Redesigning a minibinder for a Pseudomonas MFS transporter

The starting design is a 69-residue minibinder built from strands and helices, and the model cannot settle on how it sits against its target. That target is an MFS transporter from Pseudomonas, though the sequence here may cover just one domain. Every structure and binding change below is a computational prediction, not a laboratory observation.

Target sequence: LLAGIGLTWRLRLPVTPAADIAPALHWPAPILDDSLDRERGPVMVTLEYDIAPEHGPAFRQAMQAVGAMRRRNGAFSWALLQDSAEPRRWQEFFCDESWLEHLRHHHRVTQGEQRLEAAARQYQTPDVPIAIRHLLGGA

Starting binder: EKEKEFSFEVDGGKYLVPIDNPKYFLETAKMIIAYLIKVKGAKNIKFDKDLDEEEKKILQEFVDKLLSQ

A model of the two together, with the target as the first chain:
């Protein structure tokens, strides 16, 4: 079962990993143990950006610092891709080893590191939300 | 050791994937491939010749499995 943006929410803005998962909505199976859910992984986080083409090079450069930050905070991998058919669309991926490690990753981000995210996100088109998804492996 | 990097083609687009932790190279590649197939609807994935043959075989089998579902 893929973890993603909850379909029951009116606004499609992902906020936290726990809020992104709604497995209790439907599945009747007696499957989930809270401790087992924490060790489920790997987790891939995807972020989709809308960047005006004239800002692409600056965005790409700023995202290198973001990628380094993701790795420092525990991500075992990071990638940034640009859609060749829609060049304003950029896709960031990073992976944590488990749900628990992903929560720890979130906790480690410092205020100084939030400035790195802000520096890259200044290029996001106003009024277009950054779409965030969490994908779980091992399920 | 040295950062690993590969690219592959998906539906006419080419993606460059720099993976700087070779311990997780195949796992990361598989997750990105799964996202491209299952979420973005990619159907044609090709690998560059510079992947070693064992890694290419593993990834191609994974692609074939996902597309057969």

Each round makes changes to the parent, meaning the best design so far, and is judged against it. Residues belong to the binder unless identified as the target's.

Q: Is V17I+I32T predicted to be affinity-enhancing, affinity-reducing or affinity-neutral?

A: Affinity-reducing, the model says. Position 17, on the second strand, gains a carbon, while position 32, on the first helix, becomes smaller and more polar. Neither design has a reliable placement on the target, so contacts cannot explain the result. The starting design remains the parent.

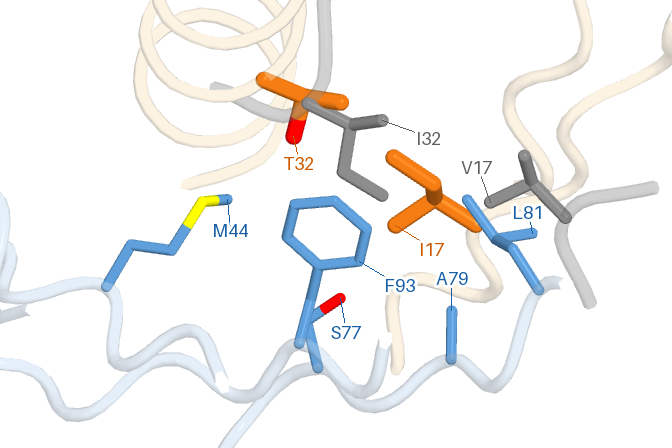
V17I and I32T with target M44, S77, A79, L81 and F93, showing old side chains in gray, new ones in orange and target residues in blue. Dashes in these pictures mark polar contacts in a single prediction; the text follows the consensus of the predictions, so the two can differ.

Q: Any binding benefit from E27D+M31F?

A: None. It's a predicted liability. Both changes are on the first helix, where an acidic side chain shortens and a flexible methionine becomes a rigid aromatic. The binder's position is still uncertain, leaving no contacts to interpret, and the pair is dropped.

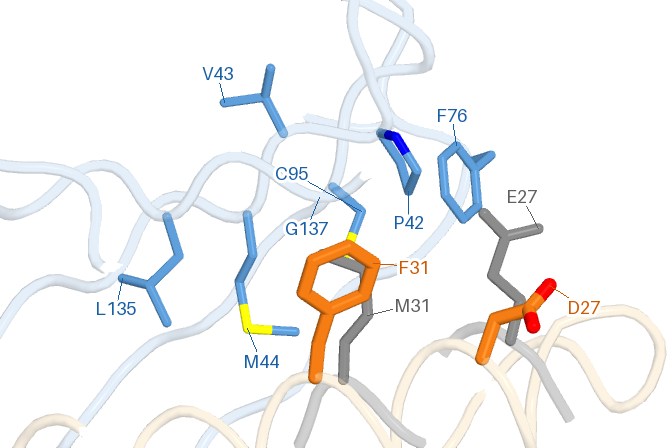
E27D and M31F among target residues including P42, M44, F76 and C95.

Q: Would I19F+I32Q make a stronger or a weaker candidate for binding the target?

A: Weaker, by prediction, so the parent stays. The second strand gains a bulky ring, and the first helix trades a hydrocarbon side chain for an amide. Another polar residue at 32 has appeared in a losing pair, but without a settled complex that is only a hint.

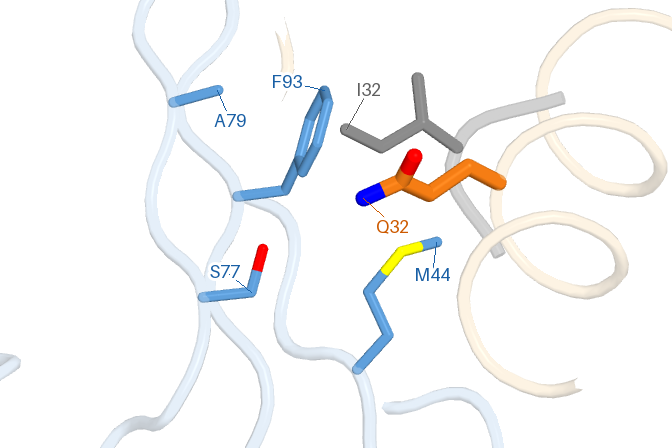
I32Q with target M44, S77, A79 and F93.

Q: Does L16P+I19T enhance affinity, reduce it or leave it alone?

A: It reduces predicted affinity and is set aside. Both positions lie on the second strand. Proline lacks the backbone NH that strands use for pairing, and threonine offers less greasy surface than isoleucine. Either could matter, though neither design docks convincingly enough to tell.

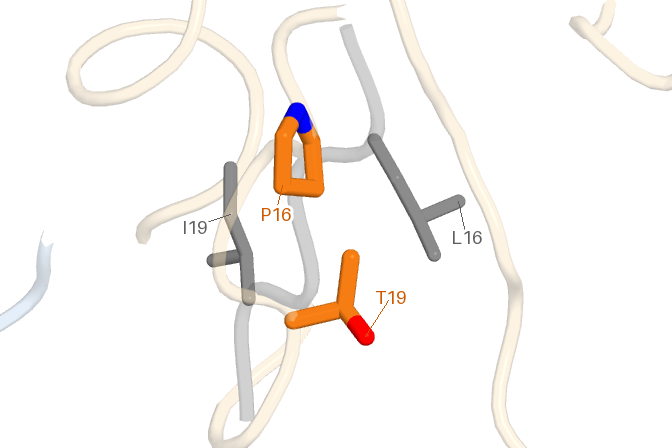
L16P and I19T, with the old binder laid onto the new pose and no target residue near enough to draw.

Q: Does binding gain anything from G13S+Y35S?

A: No, the model counts it as a loss. Serine restricts a flexible glycine position on the second strand and replaces a large aromatic ring on the first helix. There is still no dependable interface to read, and the parent is unchanged.

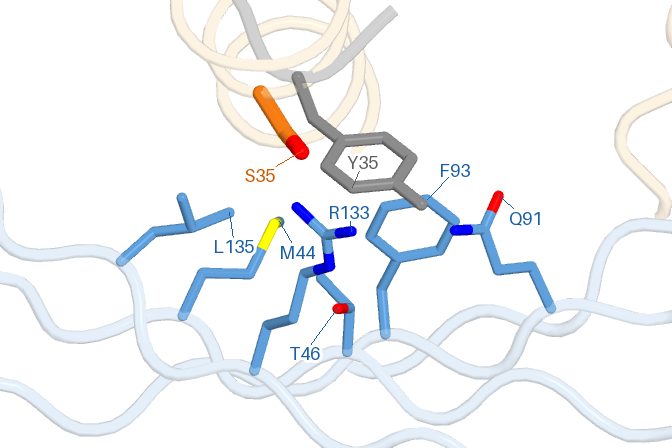
Y35S with target M44, T46, Q91, F93, R133 and L135.

Q: Is the D20M+E27N variant a stronger or a weaker candidate?

A: Weaker, the prediction suggests. It removes negative charges from the loop after the second strand and from the first helix. With both designs' placements in doubt, the loss cannot be traced to a contact. Neither change is kept.

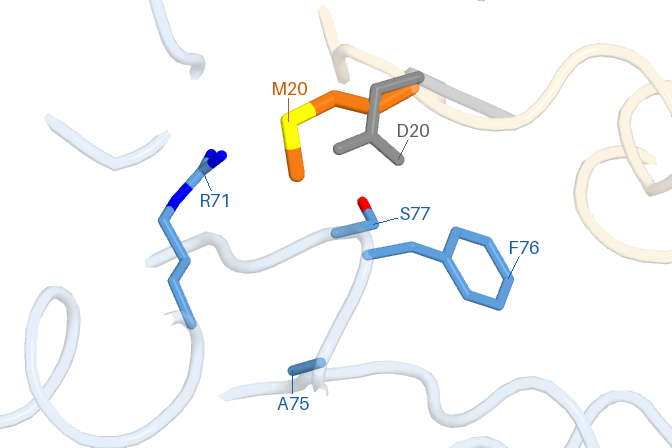
D20M with target R71, A75, F76 and S77, the old binder laid onto the new pose.

Q: Where does Y15T+P18L fall: affinity-enhancing, affinity-reducing or affinity-neutral?

A: Affinity-enhancing in the model, and it becomes the parent. The binder now takes a well-defined position. On its second strand, T15 rests against target L81, while L18 leans on target W78 and forms a backbone-to-backbone hydrogen bond with target L80.

Such bonds are how strands pair across an interface. Replacing proline restores a backbone NH and suits an extended strand, so P18L plausibly enables the pairing. The changes arrive together, however, and neither can claim the gain alone.

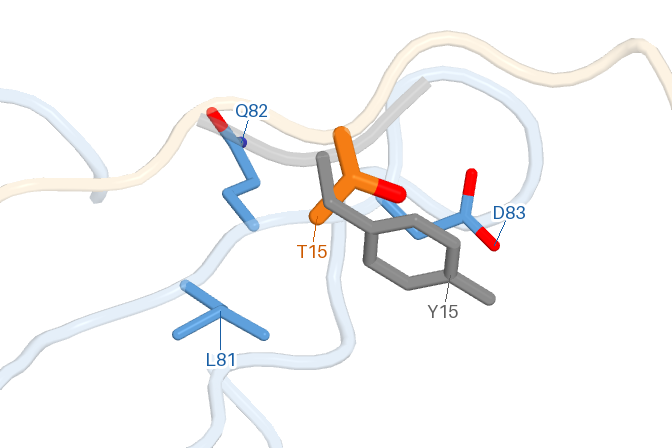
Y15T with target L81, Q82 and D83, the old binder laid onto the new pose.

Q: Is there a binding benefit in I19L+I32M?

A: None is predicted; the pair does harm and is dropped. In the parent, I19 only grazes target S77, W78 and A79, while I32 nestles against target L81 and F93. The variant loses its clear placement. Both replacements are hydrophobic, which suggests that isoleucine's shape, branched close to the backbone, matters at one or both sites.

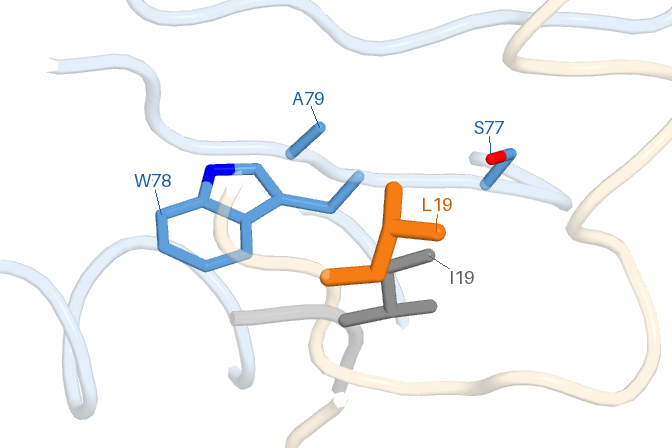
I19L beside target S77, W78 and A79.

Q: Would L18Q+D20G bind more strongly or more weakly?

A: More weakly, the model expects, so the parent stands. L18 lies against target W78. D20 forms a salt bridge with target R71, touches both R71 and W78, and hydrogen-bonds to the W78 backbone. The variant no longer settles into place. Glutamine is probably a poorer partner for the tryptophan ring, and glycine both removes the charge and may loosen the loop.

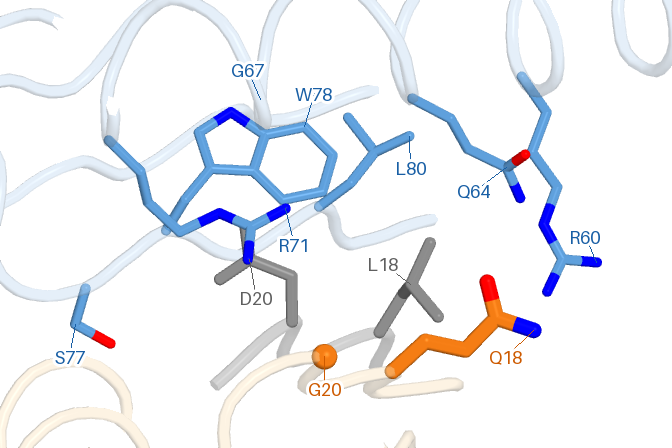
L18Q and D20G, laid onto the earlier design's pose, with target residues including R71, W78 and L80.

Q: Is K30M+K49D enhancing, reducing or neutral for affinity?

A: About neutral, as computed. Position 30 on the first helix and position 49 in a loop make no lasting contact with the target, before or after. That probably explains why removing one charge and reversing another matters so little. The parent is retained.

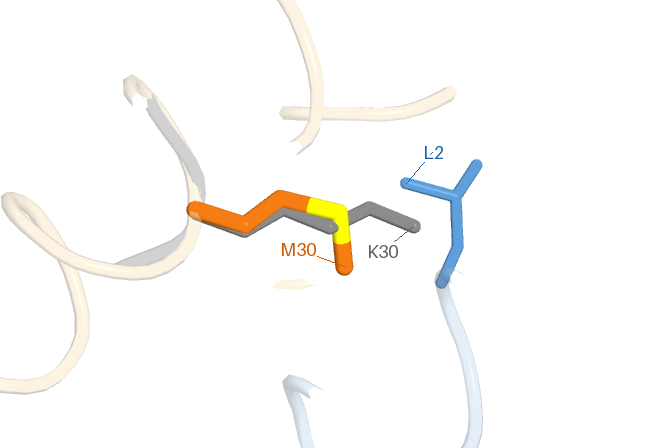
K30M with target L2, the old binder laid onto the new pose.

Q: Any gain in binding from K14F+I19Y?

A: No, it is a modelled setback and is discarded. The new rings do find partners: F14 meets target Q82, and Y19 reaches target R71, where I19 only brushed the target's strand. But the hydrogen bonds from the K14 backbone to target S84 disappear, as does one between T28 and target S77. The added packing apparently fails to repay those losses.

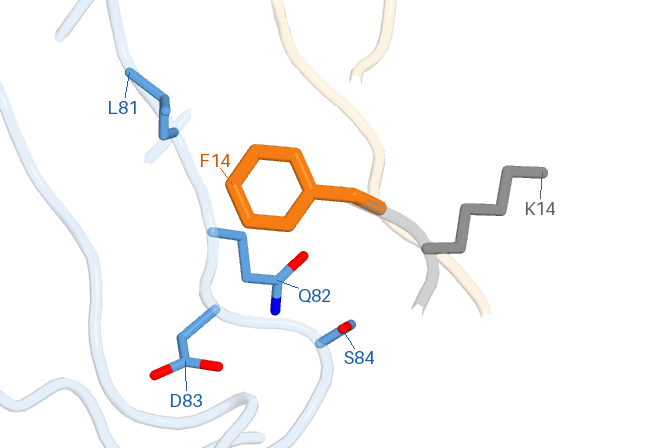
K14F with target L81, Q82, D83 and S84.

Q: Would T15Y+L16N be a stronger or a weaker candidate?

A: Far stronger, by prediction, and it is the new parent. T15 touched target L81, whereas the restored tyrosine covers both L81 and D83. L16 only skimmed target L80, L81 and Q82, whereas N16 pairs its backbone with target Q82 and hydrogen-bonds to target S84. Elsewhere, V39 comes to rest on target R133.

A small amide seems well suited to this polar end of the target's strand, although the gain belongs to the pair. With tyrosine back at 15, it is also clear that the modelled complex does not require threonine there.

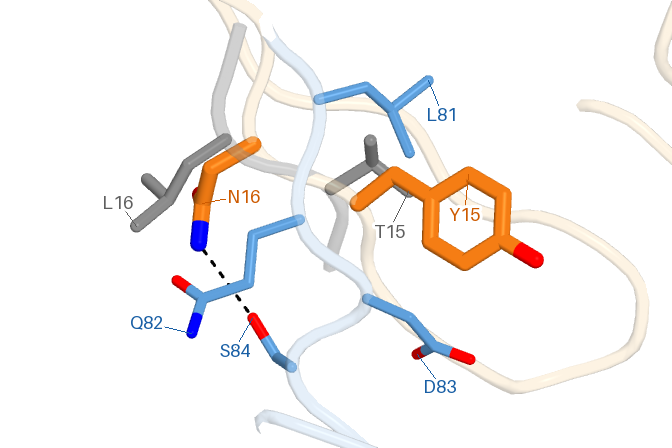
T15Y and L16N alongside target L81, Q82, D83 and S84.

Q: Does V17F+Y24F raise affinity, lower it or make no difference?

A: It sharply lowers predicted affinity and is rejected. In the parent, V17 sits against target L81 and the loop residue Y24 against target F76. The variant has no trustworthy placement. A ring at 17 may crowd the paired strands, though losing the hydroxyl at 24 could also contribute.

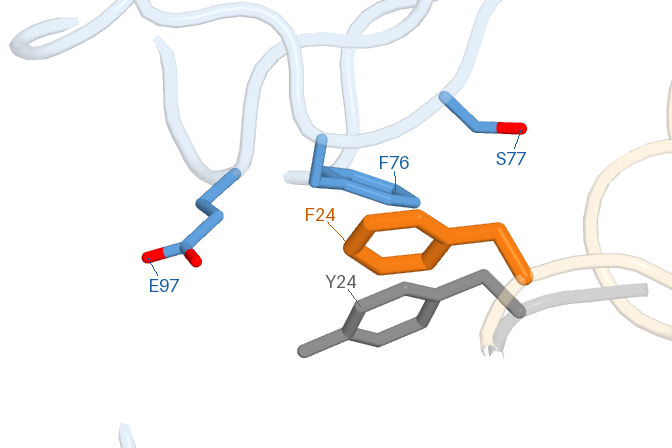
Y24F, laid onto the earlier design's pose, with target F76, S77 and E97.

Q: Does T28A+I32R offer any binding benefit?

A: None. It's a large predicted liability, and the parent stays. T28 touches and hydrogen-bonds to target S77, while I32 presses on target F93. After the changes, the model cannot place the binder with confidence. Alanine has no hydroxyl to offer, and arginine brings a charge to a hydrophobic patch, so either could unseat the helix.

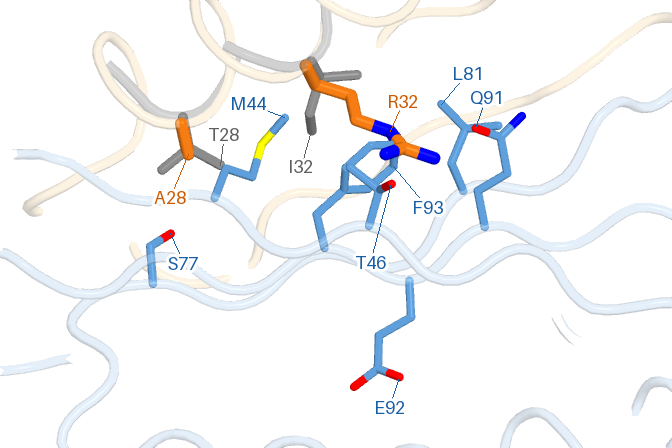
T28A and I32R, laid onto the earlier design's pose, with target residues including S77, L81 and F93.

Q: Stronger or weaker with A34F+Q69N?

A: Much weaker in the model, so neither change survives. Position 34 on the first helix and position 69 at the chain's end have no consistent target contact in either design. The hydrogen bond from N16 to target S84 is lost, perhaps through a shift in the binder, but the contacts do not explain so large a drop.

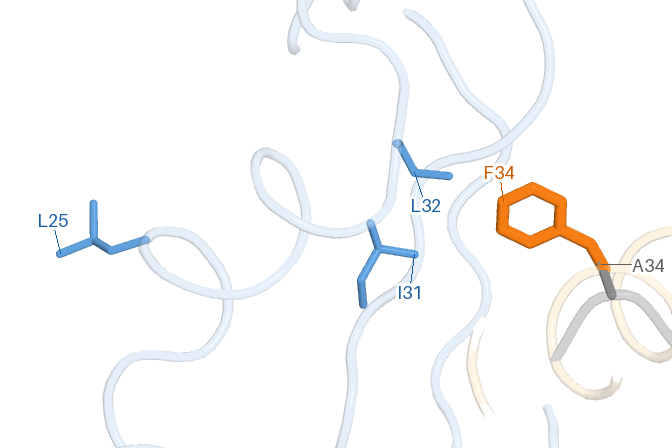
A34F with target L25, I31 and L32.

Q: How would you categorise Y15L+L36F: affinity-enhancing, affinity-reducing or affinity-neutral?

A: Affinity-enhancing, as predicted, and both changes pass into the parent. L15 keeps the tyrosine's contacts with target L81 and D83, so these do not require a ring. On the first helix, L36 made only glancing contact with target L81 and Q91, while F36 sits against L81. The pair may fit more snugly around that target leucine, with strand and helix both contributing.

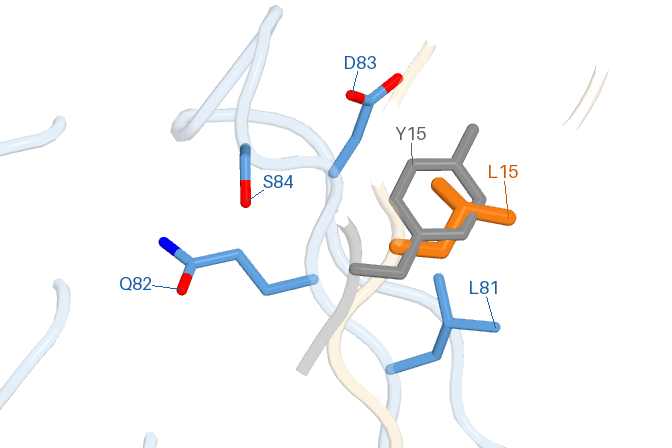
Y15L with target L81, Q82, D83 and S84.

Q: Any benefit to binding from I32M+Y35V?

A: No, the predicted cost is heavy, and the pair is dropped. I32 contacts target F93, while Y35 spreads across target M44, T46, F93 and L135 and hydrogen-bonds to target Q91. The variant loses its defined position. Valine has neither tyrosine's reach nor its hydroxyl, a likely reason, but I32M has appeared in a losing pair before and may share the blame.

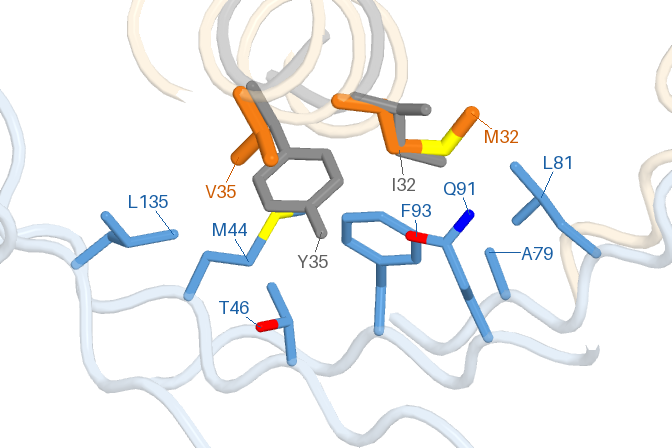
I32M and Y35V among target residues including M44, T46, Q91, F93 and L135.

Q: Would S7T+K56R be a stronger or a weaker candidate for binding?

A: Neither; it seems about equivalent in the model. These conservative changes, on the first strand and second helix, involve no persistent target contact before or after. F8 picks up a contact with target L81, with no clear benefit, and the parent is kept.

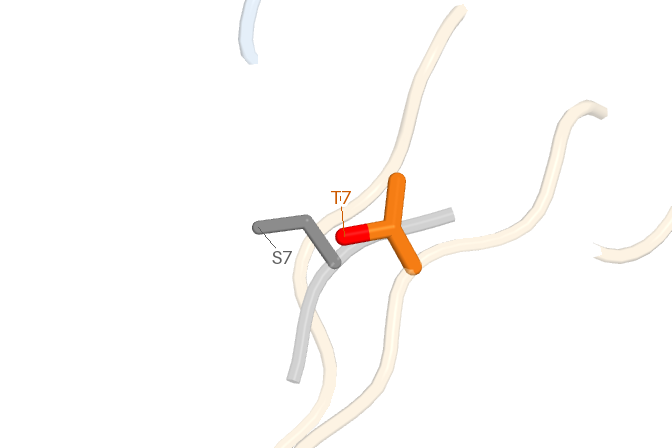
S7T, with no target residue close enough to draw.

The best design overall comes from round 16 and differs from the start by Y15L+L16N+P18L+L36F. It is predicted to bind far better than the starting design, with a confidently modelled interface.

Final binder: EKEKEFSFEVDGGKLNVLIDNPKYFLETAKMIIAYFIKVKGAKNIKFDKDLDEEEKKILQEFVDKLLSQ

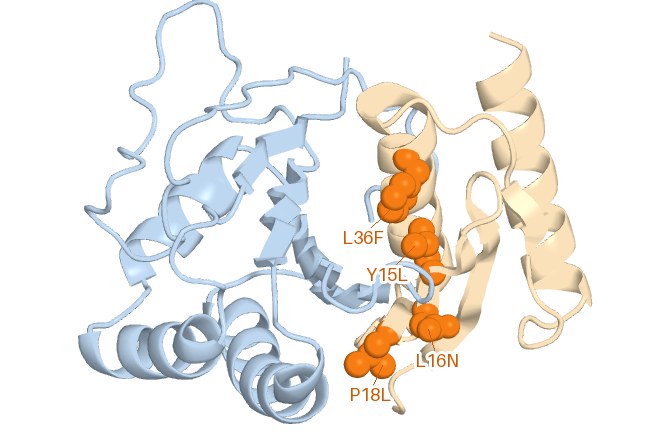
The whole final complex, with the target in pale blue, the binder in pale orange and side chains that differ from the start as orange spheres.

So what does this target want? The predictions favor a binder strand that pairs with the target's own. The backbones of K14, N16, L18 and the loop residue D20 bond to target S84, Q82, L80 and W78, respectively. The favored side chains are a small amide at 16, leucine in place of proline at 18, and an acid at 20 facing target R71. Further salt bridges join E5 to target R60 and K40 to target E48, although K40 also lies near the like charges of target R89 and R133.

They also favor well-fitted hydrophobic cover. L15, a compact V17 and F36 surround target L81. On the helix, M31 meets target P42, M44 and C95, I32 meets target F93, and Y35 supplies both a broad ring and a hydrogen bond to target Q91. T28 offers a hydroxyl to target S77, the loop's Y24 rests on target F76, and a small A34 touches target W9 in the final complex.

The predictions argue against proline in the pairing strand, added bulk at 17 or 34, aromatics at 14 or 19, losing the acid at 20, shrinking Y35, and replacing I32, even with methionine. Each of those changes was tested alongside another, so these cautions are inferences from pairs.